# Mutating an antibody Fv against a bacterial ABM domain-containing protein

The target is a bacterial ABM domain-containing protein.

Target sequence (residues written without a prefix): MPITRFIYITIDPADVDKAVDIWKKECGPLMIQQKGCISERLLRSRDAHEFISCSEWDSEADIEMYAHSDAHAEIVRHTRRLKGAKAEVKLYEAVT

Starting Fv (H: marks the heavy chain and L: the light, each numbered sequentially): VH: EVKLEESGGGLVQPGGSMKLSCVASRFPASWLTFNWVRQSPEKGLEWVAQIRTKLFNYATHYAESVKGRFTISRDDSKSSVYLQMNNLRAEDTGIYYCTGNSLANWGQGTLVTVSA VL: DIVMTQAAPSVPVTPGESVSISCRSSKSLPVTLDITFLYWFLQRPGQSPQLLIYRVNERASGVPDRFSGSGSGTAFTLRISRVEAEDVGVYYCMQQEEYPRTFGAGTKLELK

Predicted complex (target, then binder):
């Protein structure tokens, strides 16, 4: 059963362009290549300071394996350049 | 969840060689980073070596105590990971565990004894 | 190398009590996106280690909610509420921030 994973990311406003660049060059490409990752997209709040990483996965098991993977670790390490960034993860299943 | 099974341990003389094997099942091995971790009464748990996936060019990392003597390798077509151990020393004695991503999954371990 | 220190080699406990196990790192472990690569493992007598807590406060699959983790920087704590007999074993903290990956020496949880 497909699972949609949202990461709600709050960052320093001064880092918006840097965050987009890091995600495009480093994070997105790693995530989309993981087993069971169907899609990934980074959404920027129109009110600034917040992003949503939105990804779709074949299963929660694939998300769990990804959470322990080197790809996830590298994504986290790349985002360390976004000082003070905070994240909240929520999982959803489509009901339509 | 991935299942890991080690084999190849036993008794070996100092200066000798031994090759450990680990077979992964229940999850495609090609998606996993593998580690070897050893355990002894004197040193407790000690991370030994890691081999990453094709995405990361099969990069390897080693504990300083084993660099130049141990070689980690993998054969994804056989769902297998290996640890070639050369020039073995008494301090290499211990139970060797194969692990998956971030040490989330552990095998049962294989005993290596280095003794005259 | 990052040295992981578990100051207590053993902790006696009565079933039903709560207990905390401490772990310190020799350098601050960074936080980004609320993630720090600090892990806890349990090794029960005669068994392989098993992952208990990952990234400070996330329970591994199948781990009861009486296990919880906390901490940041150089100081981390594993808490076990309402200890049960099956919780006996050795608890290890571990960092995966840097190579080499390093473990604490372990804290043995013993029934009084």
């Amino acid at each position: 059963m497909p699972i949609t994973r949202f990461i709600y990311i709050t960052i320093d406003p001064a880092d918006v362009d840097k965050a987009v660049d890091i995600w495009k060059k480093e994070c997105g490409p790693l995530m989309i290549q993981q087993k069971g990752c169907i899609s990934e997209r980074l959404l920027r709040s129109r009110d600034a300071h917040e992003f949503i990483s939105c990804s779709e996965w074949d299963s929660e098991a694939d998300i769990e394996m990804y959470a322990h993977s080197d790809a996830h670790a590298e994504i986290v390490r790349h985002t360390r350049r976004l000082k003070g960034a905070k994240a909240e993860v929520k999982l959803y299943e489509a009901v339509t | 969840e991935v299942k890991l099974e080690e084999s190849g341990g036993g008794l070996v003389q100092p200066g000798g060689s031994m090759k450990l094997s680990c077979v992964a099942s229940r999850f495609p091995a090609s998606w996993l980073t593998f580690n070897w971790v050893r355990q002894s009464p004197e040193k407790g748990l000690e991370w030994v070596a890691q081999i990453r996936t094709k995405l990361f060019n099969y990069a390897t990392h080693y504990a300083e105590s084993v660099k130049g003597r141990f070689t980690i390798s993998r054969d994804d077509s056989k769902s297998s990971v290996y640890l070639q151990m050369n020039n073995l020393r008494a301090e290499d004695t211990g139970i060797y565990y194969c692990t998956g991503n971030s040490l989330a999954n552990w095998g049962q371990g294989t005993l290596v004894t280095v003794s005259a | 190398d990052i040295v992981m220190t578990q100051a207590a080699p053993s902790v006696p406990v009565t079933p039903g009590e709560s207990v905390s196990i401490s772990c310190r790192s020799s350098k601050s472990l960074p936080v980004t996106l609320d993630i720090t690569f600090l892990y806890w493992f349990l090794q029960r007598p005669g068994q392989s280690p098993q992952l208990l807590i990952y990234r400070v406060n996330e329970r591994a699959s199948g781990v009861p909610d009486r296990f919880s983790g906390s901490g940041s920087g150089t100081a981390f704590t594993l808490r076990i509420s309402r200890v049960e007999a099956e919780d006996v074993g050795v608890y290890y903290c571990m960092q995966q921030e840097e190579y080499p990956r390093t473990f604490g020496a372990g804290t043995k949880l013993e029934l009084k």

Every structure and binding effect described here is computed, and none is measured.

## Candidate 1: H:N101L/L:E97D

Scoring H:N101L/L:E97D suggests far poorer binding than the starting design, which remains the incumbent. H:N101, in CDR-H3, hydrogen-bonds to the backbone of target M65 and rests against H68 and S69. L:E97, in CDR-L3, forms a salt bridge with R80 and a backbone hydrogen bond to R77. Leucine has no polar side chain, and aspartate shortens the acid's reach. The mutant cannot be placed reliably on the target, so neither mutation can be singled out.

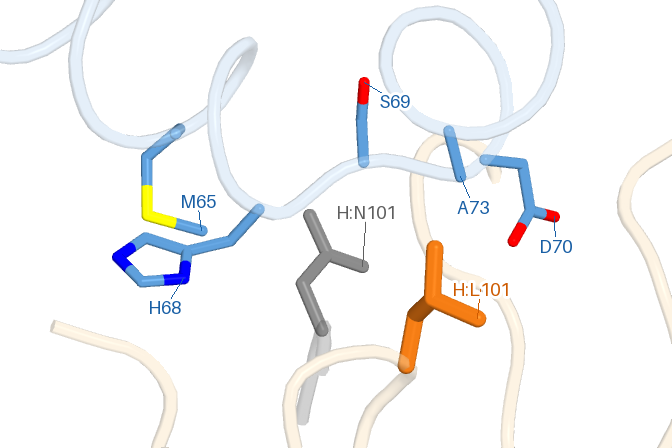
H:N101L near target M65, H68 and S69, with the old side chain gray, the new one orange and target residues blue. Each close-up shows one of several predicted models, with close polar atoms joined by dashes; the text follows the consensus of the predictions, so the two can differ.

## Candidate 2: L:F37V

Swapped into the incumbent, L:F37V is predicted to impair binding severely. The ring of L:F37, in CDR-L1, lies against A73 and V76 on a target helix. With valine, no dependable bound arrangement emerges. A short, branched side chain probably cannot cover this small hydrophobic patch.

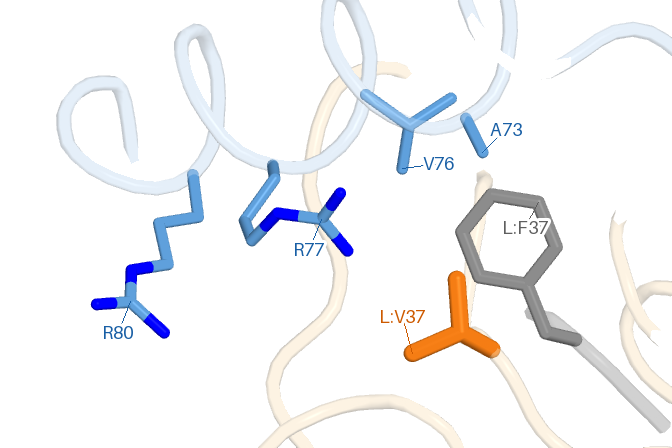
L:F37V with target A73, V76, R77 and R80.

## Candidate 3: L:F37A

Taken on its own, L:F37A appears to disfavor binding in the model. Alanine loses the ring's contacts with A73 and V76, and the backbone hydrogen bonds from L:Q96 and L:E97 to R77 also disappear. A new bond from L:R55 to the A67 backbone does not compensate. The ring may therefore help seat the neighboring loop as well as its own.

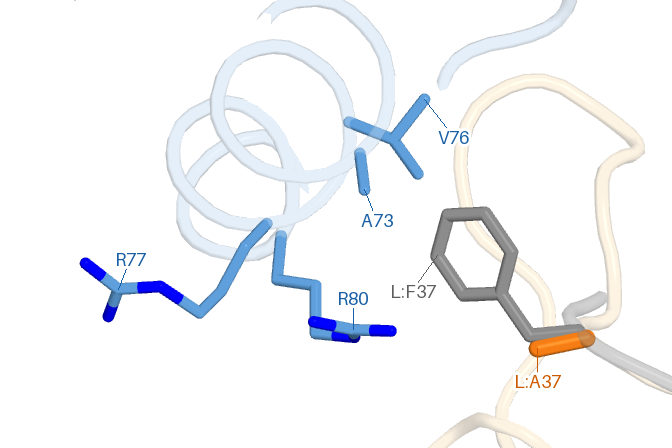
L:F37A with target A73, V76, R77 and R80.

## Candidate 4: L:F37L/L:E97D

Under L:F37L/L:E97D, predicted affinity moves downward. Leucine still touches A73 and V76, and aspartate still pairs with R80, but the backbone bond from position L:97 to R77 is gone. Farther away, H:T33 and H:F56 lose interactions with D70, and H:P28 leaves K35. Conservative replacements can keep their local partners and still, apparently, shift the fit elsewhere.

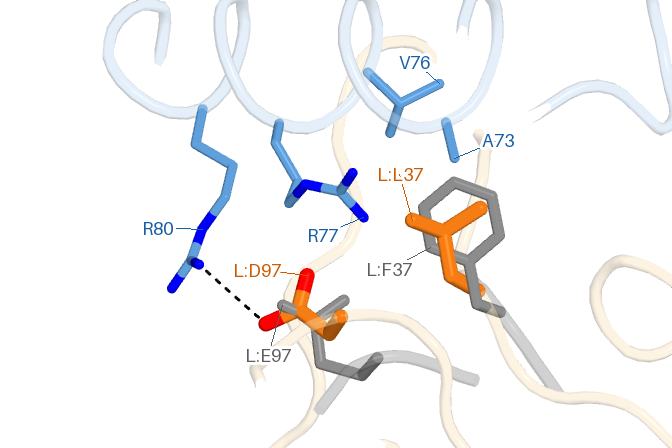
L:F37L/L:E97D with target A73, V76, R77 and R80.

## Candidate 5: L:N57S

If you make L:N57S in this binder, predicted binding stays about where it is. Neither asparagine nor serine makes a lasting target contact from this CDR-L2 position, so the swap has little to act on. The incumbent keeps asparagine.

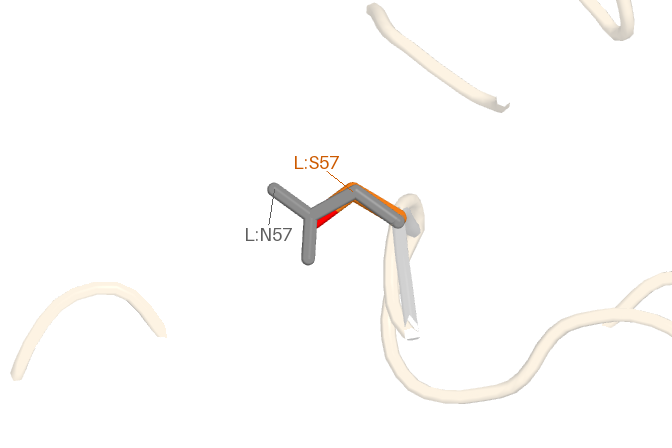
L:N57S, with no target residue near enough to draw.

## Candidate 6: H:R52L/H:N101Y

Scoring H:R52L/H:N101Y suggests much weaker binding. H:R52, in CDR-H2, forms salt bridges with the acidic D70 and E74, which leucine cannot do. Tyrosine puts a bulky ring where H:N101 meets the M65 backbone. No trustworthy complex is predicted, and either change could be responsible. Both candidates that enlarge H:N101 have fared badly, though each carries a second mutation.

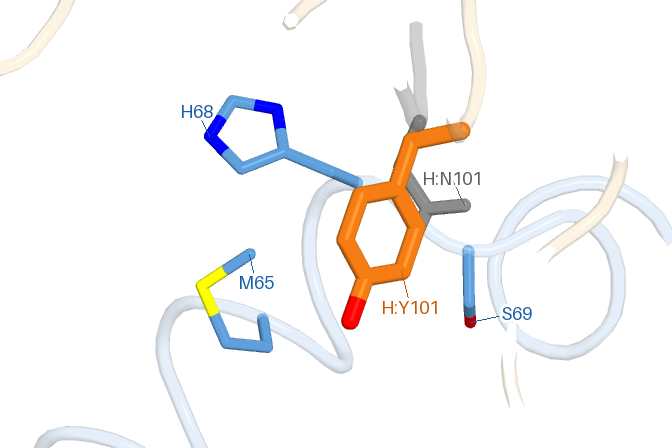
H:N101Y with target M65, H68 and S69.

## Candidate 7: L:F37Y/L:Q96P

Swapped into the incumbent, L:F37Y/L:Q96P sharply impairs predicted binding. Tyrosine adds a hydroxyl to the ring that covers A73 and V76. Proline restricts the CDR-L3 backbone just where L:Q96 hydrogen-bonds to R77, and could distort that loop. The pair yields no reliable binding geometry, leaving the effect of each mutation unresolved.

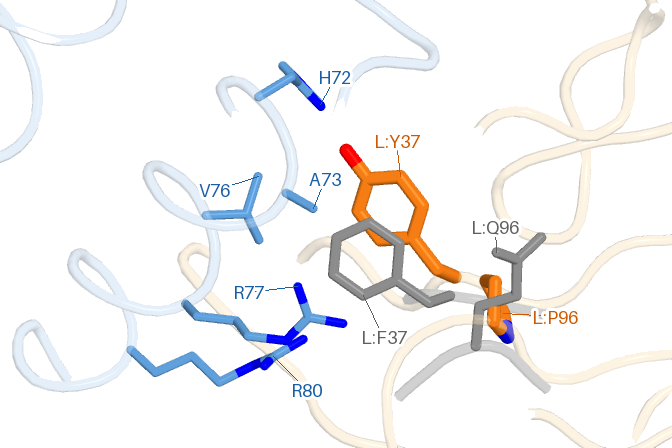
L:F37Y/L:Q96P laid onto the earlier design's pose, with target H72, A73, V76 and R77.

## Candidate 8: L:L33P/L:I35P

Taken as a pair, L:L33P/L:I35P appears to disfavor binding in the model. In CDR-L1, L:L33 touches T79, A85 and A87 and makes a backbone-to-backbone hydrogen bond with A85. Proline there touches only T79 and R80. L:P35 preserves isoleucine's contact with V76 and adds a backbone bond to R80, but L:T32 loses T79 and R80. Two closely spaced prolines may hold the loop away from the target's A85–A87 segment.

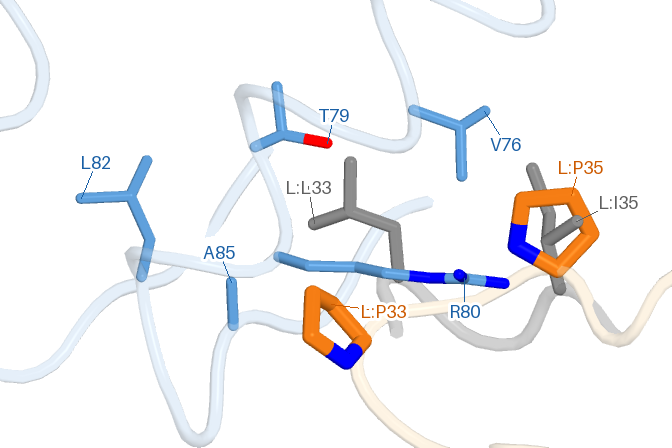
L:L33P/L:I35P, with the old binder laid onto the new pose, near target V76, T79, R80 and A85.

## Candidate 9: H:F27M

Under H:F27M, the computed affinity falls. H:F27, in CDR-H1, spans K35 in a target loop and M65 in a helix. Methionine retains only M65. H:P28 also loses K35, while H:W31 trades Q34 for M65. A broad, rigid ring seems to hold this edge of the interface together better than a flexible chain.

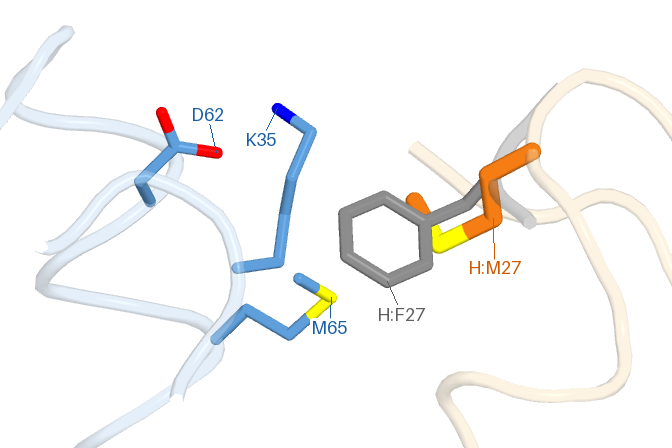
H:F27M with target K35, D62 and M65.

## Candidate 10: L:Y54T

If you make L:Y54T, predicted binding is essentially unchanged. This framework residue touches H68 as either tyrosine or threonine, so a ring seems unnecessary here. Next door, L:R55 exchanges its hydrogen bond to H72 for one to the A67 backbone. With no clear gain, the incumbent retains tyrosine.

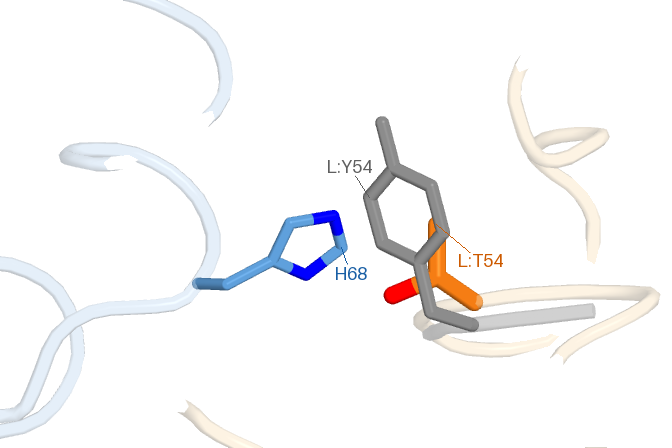
L:Y54T with target H68.

## Candidate 11: L:F37I

Scoring L:F37I suggests far poorer binding. The ring's fit against A73 and V76 gives way to a complex that cannot be modelled with confidence. Isoleucine, like valine, branches close to the backbone, and both fare worse than alanine. Shape therefore seems to matter here, beyond size or hydrophobicity.

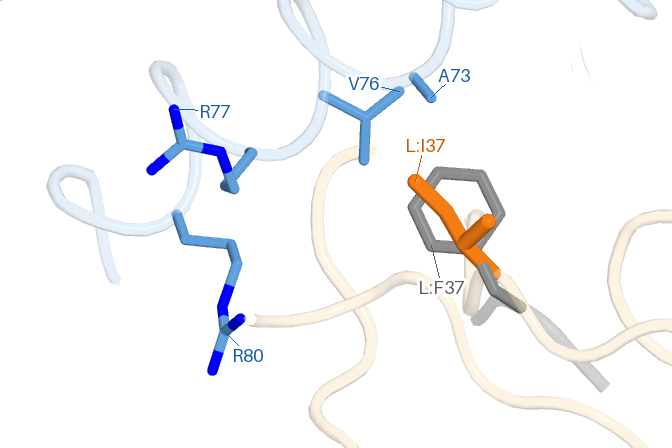
L:F37I with target A73, V76, R77 and R80.

## Candidate 12: H:F27L

Swapped into the incumbent, H:F27L causes a large predicted loss of binding. Leucine holds neither K35 nor M65. H:P28 again loses K35 and H:W31 loses Q34, while H:L55 picks up Q33. The results suggest that reach matters: phenylalanine spans both partners, methionine reaches M65, and the shorter leucine falls short.

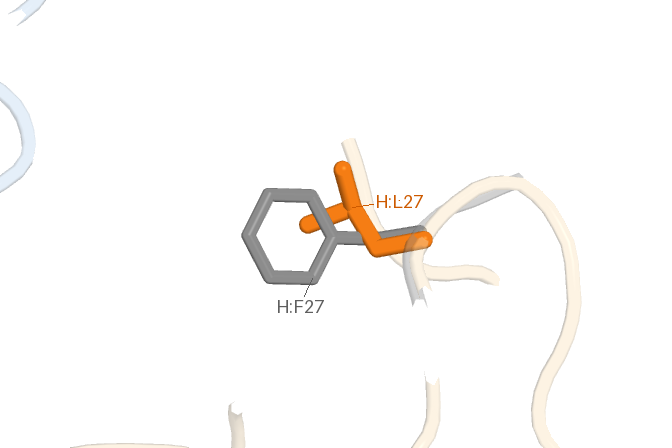
H:F27L, with the old binder laid onto the new pose and no target residue near enough to draw.

## Candidate 13: L:R55H

Taken on its own, L:R55H appears to favor binding in the model, and this candidate becomes the incumbent. L:R55, in CDR-L2, lies against H72 and hydrogen-bonds to it, whereas histidine only grazes A67 and H72. Elsewhere, L:E97 gains a salt bridge with R77. The local contacts do not explain the improvement, though a compact, mostly neutral side chain may let the light chain settle more comfortably.

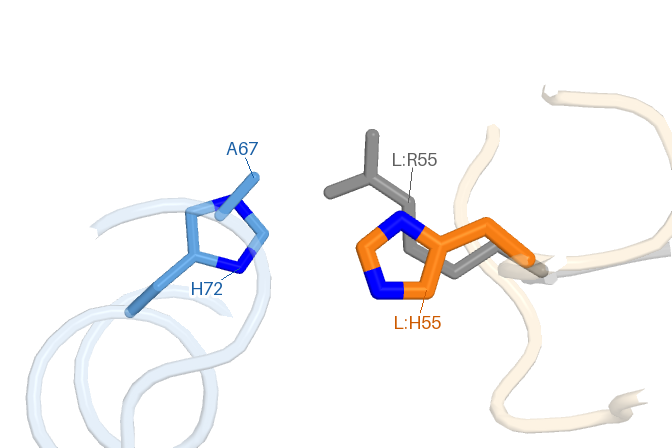
L:R55H with target A67 and H72.

## Candidate 14: H:R52Y/L:F37Y

Under H:R52Y/L:F37Y, predicted affinity drops below that of the incumbent, which carries L:R55H. L:Y37 keeps A73 and V76 and adds hydrogen bonds to H72 and to the backbones of H72 and A73. However, H:Y52 touches D70 without arginine's salt bridges to D70 and E74, and L:Y37, L:Q96 and L:E97 all lose their interactions with R77. These losses plausibly outweigh the new bonds, but the two mutations cannot be separated.

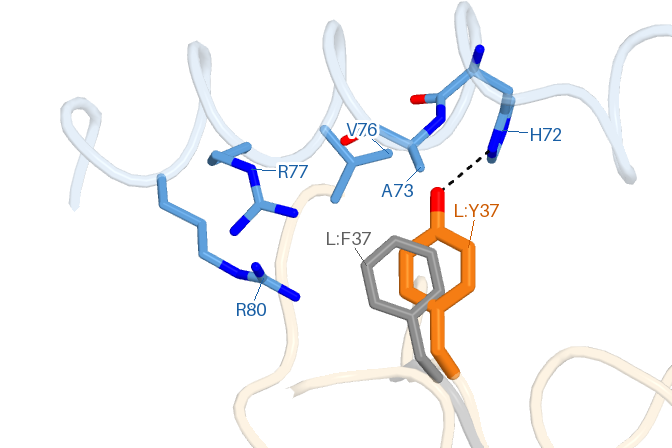
L:F37Y with target H72, A73, V76 and R77.

## Candidate 15: H:R52K

If you make H:R52K, binding is expected to stay roughly the same, and the mutation is not kept. Lysine still touches D70 but shows no salt bridge to D70 or E74, so those particular bridges seem dispensable. A positive charge near the acidic patch may be enough, which would fit the poorer candidates carrying leucine or tyrosine here.

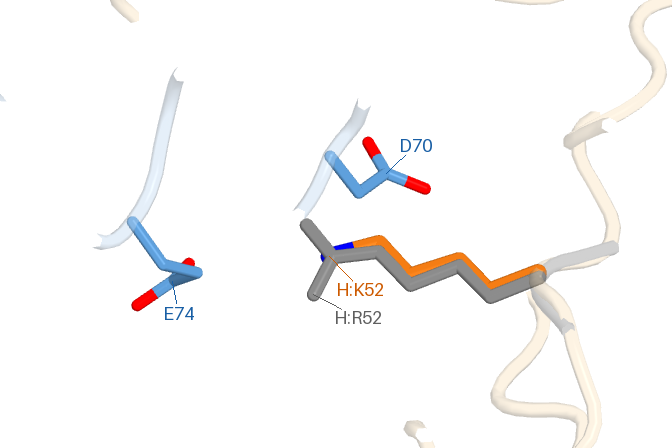
H:R52K with target D70 and E74.

## Candidate 16: L:L33P/L:F37Y

Scoring L:L33P/L:F37Y suggests better binding, and both mutations join L:R55H in the incumbent. L:P33 keeps leucine's contacts with T79, A85 and A87, adds K86, and makes a backbone-to-backbone bond with A87 on a target strand. L:Y37 still covers A73 and V76, gives up R77, and hydrogen-bonds to H72 and the H72 and A73 backbones. L:T32 leaves V76 and T79, but it and L:I35 gain backbone bonds to R80.

Proline may steady the loop while the tyrosine hydroxyl anchors it to the helix, although neither is tested alone. Both appeared in losing candidates with other partners, so a poor pairing need not rule out its members.

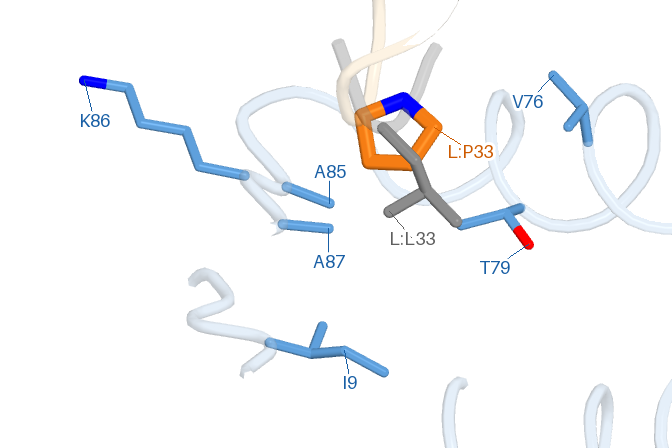
L:L33P with target T79, A85, K86 and A87.

## Candidate 17: L:P33A

Swapped into the incumbent, L:P33A is predicted to weaken binding greatly. Alanine only brushes T79, A85 and A87, losing K86 and the backbone bond to A87. The heavy chain's contacts shift too: H:R52 loses E74 and H:F56 loses L30, although H:P28 regains K35. Proline probably supplies both packing surface and a restrained backbone. This comparison favors it over alanine but does not measure it against the original leucine.

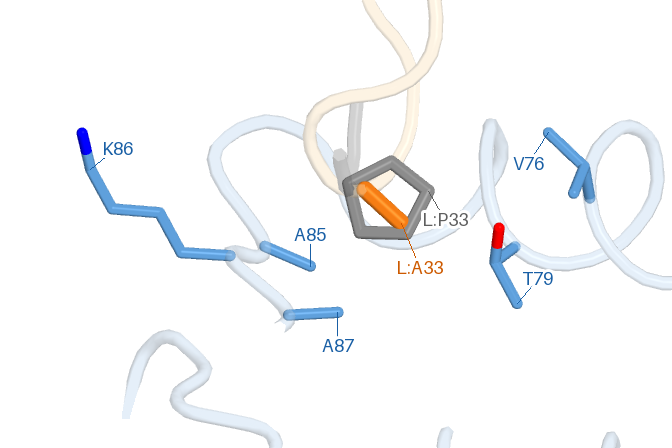
L:P33A with target T79, A85, K86 and A87.

## Candidate 18: H:S102G

Taken on its own, H:S102G appears to favor binding in the model, and it is carried forward. H:S102, in CDR-H3, rests against H68, which glycine scarcely touches. Neighboring H:N101 gains packing against M65, while L:P33 loses its hold on A87. The contacts give no clear explanation, but removing the side chain may free CDR-H3 to sit closer to M65.

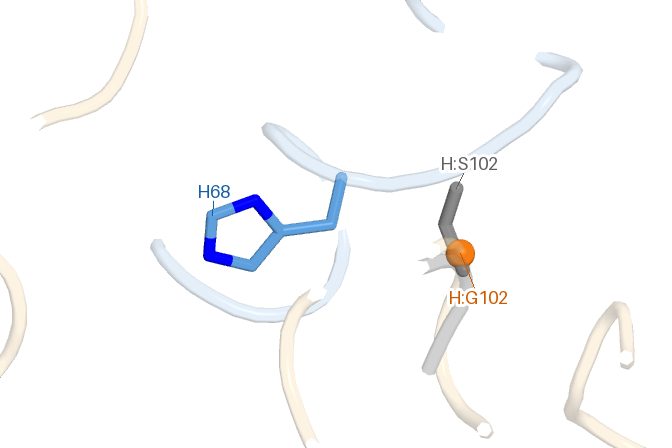
H:S102G with target H68.

## The resulting design

The best design overall carries H:S102G/L:L33P/L:F37Y/L:R55H. It is predicted to bind far better than the starting Fv, and its interface is modelled with confidence.

Final Fv: VH: EVKLEESGGGLVQPGGSMKLSCVASRFPASWLTFNWVRQSPEKGLEWVAQIRTKLFNYATHYAESVKGRFTISRDDSKSSVYLQMNNLRAEDTGIYYCTGNGLANWGQGTLVTVSA VL: DIVMTQAAPSVPVTPGESVSISCRSSKSLPVTPDITYLYWFLQRPGQSPQLLIYHVNERASGVPDRFSGSGSGTAFTLRISRVEAEDVGVYYCMQQEEYPRTFGAGTKLELK

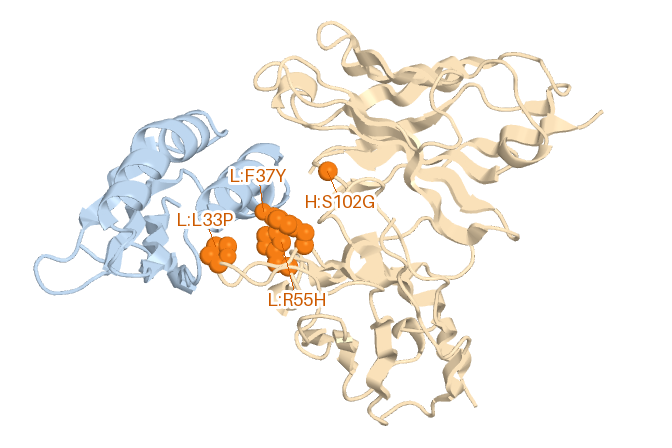
The final complex, with the target pale blue, the binder pale orange and the side chains that differ from the start as orange spheres.

## What this target wants from a binder

On the light chain, the predictions favor an aromatic ring at L:37 over target A73 and V76. In the best design it is tyrosine, which also hydrogen-bonds to H72 and the helix backbone, and it is paired with proline at L:33 against T79, A85 and K86. Histidine is preferred to arginine at L:55, where it finally bonds to the A67 backbone. R80 is held by the L:E97 salt bridge and the backbones of L:T32 and L:I35.

On the heavy chain, the predictions favor phenylalanine at H:27 to span K35 and M65, and glycine at H:102 beside H68. Arginine and lysine serve about equally at H:52, facing D70. H:T33 and H:F56 also contact D70, though they are untested. Threonine at L:54 and serine at L:57 are tolerated without clear benefit.

The predictions argue against aliphatic residues at L:37, especially valine and isoleucine, against leucine or methionine at H:27, and against alanine at L:33. Larger residues at H:101, uncharged ones at H:52, aspartate at L:97 and proline at L:35 or L:96 also call for caution, although these lost only in combination with other mutations.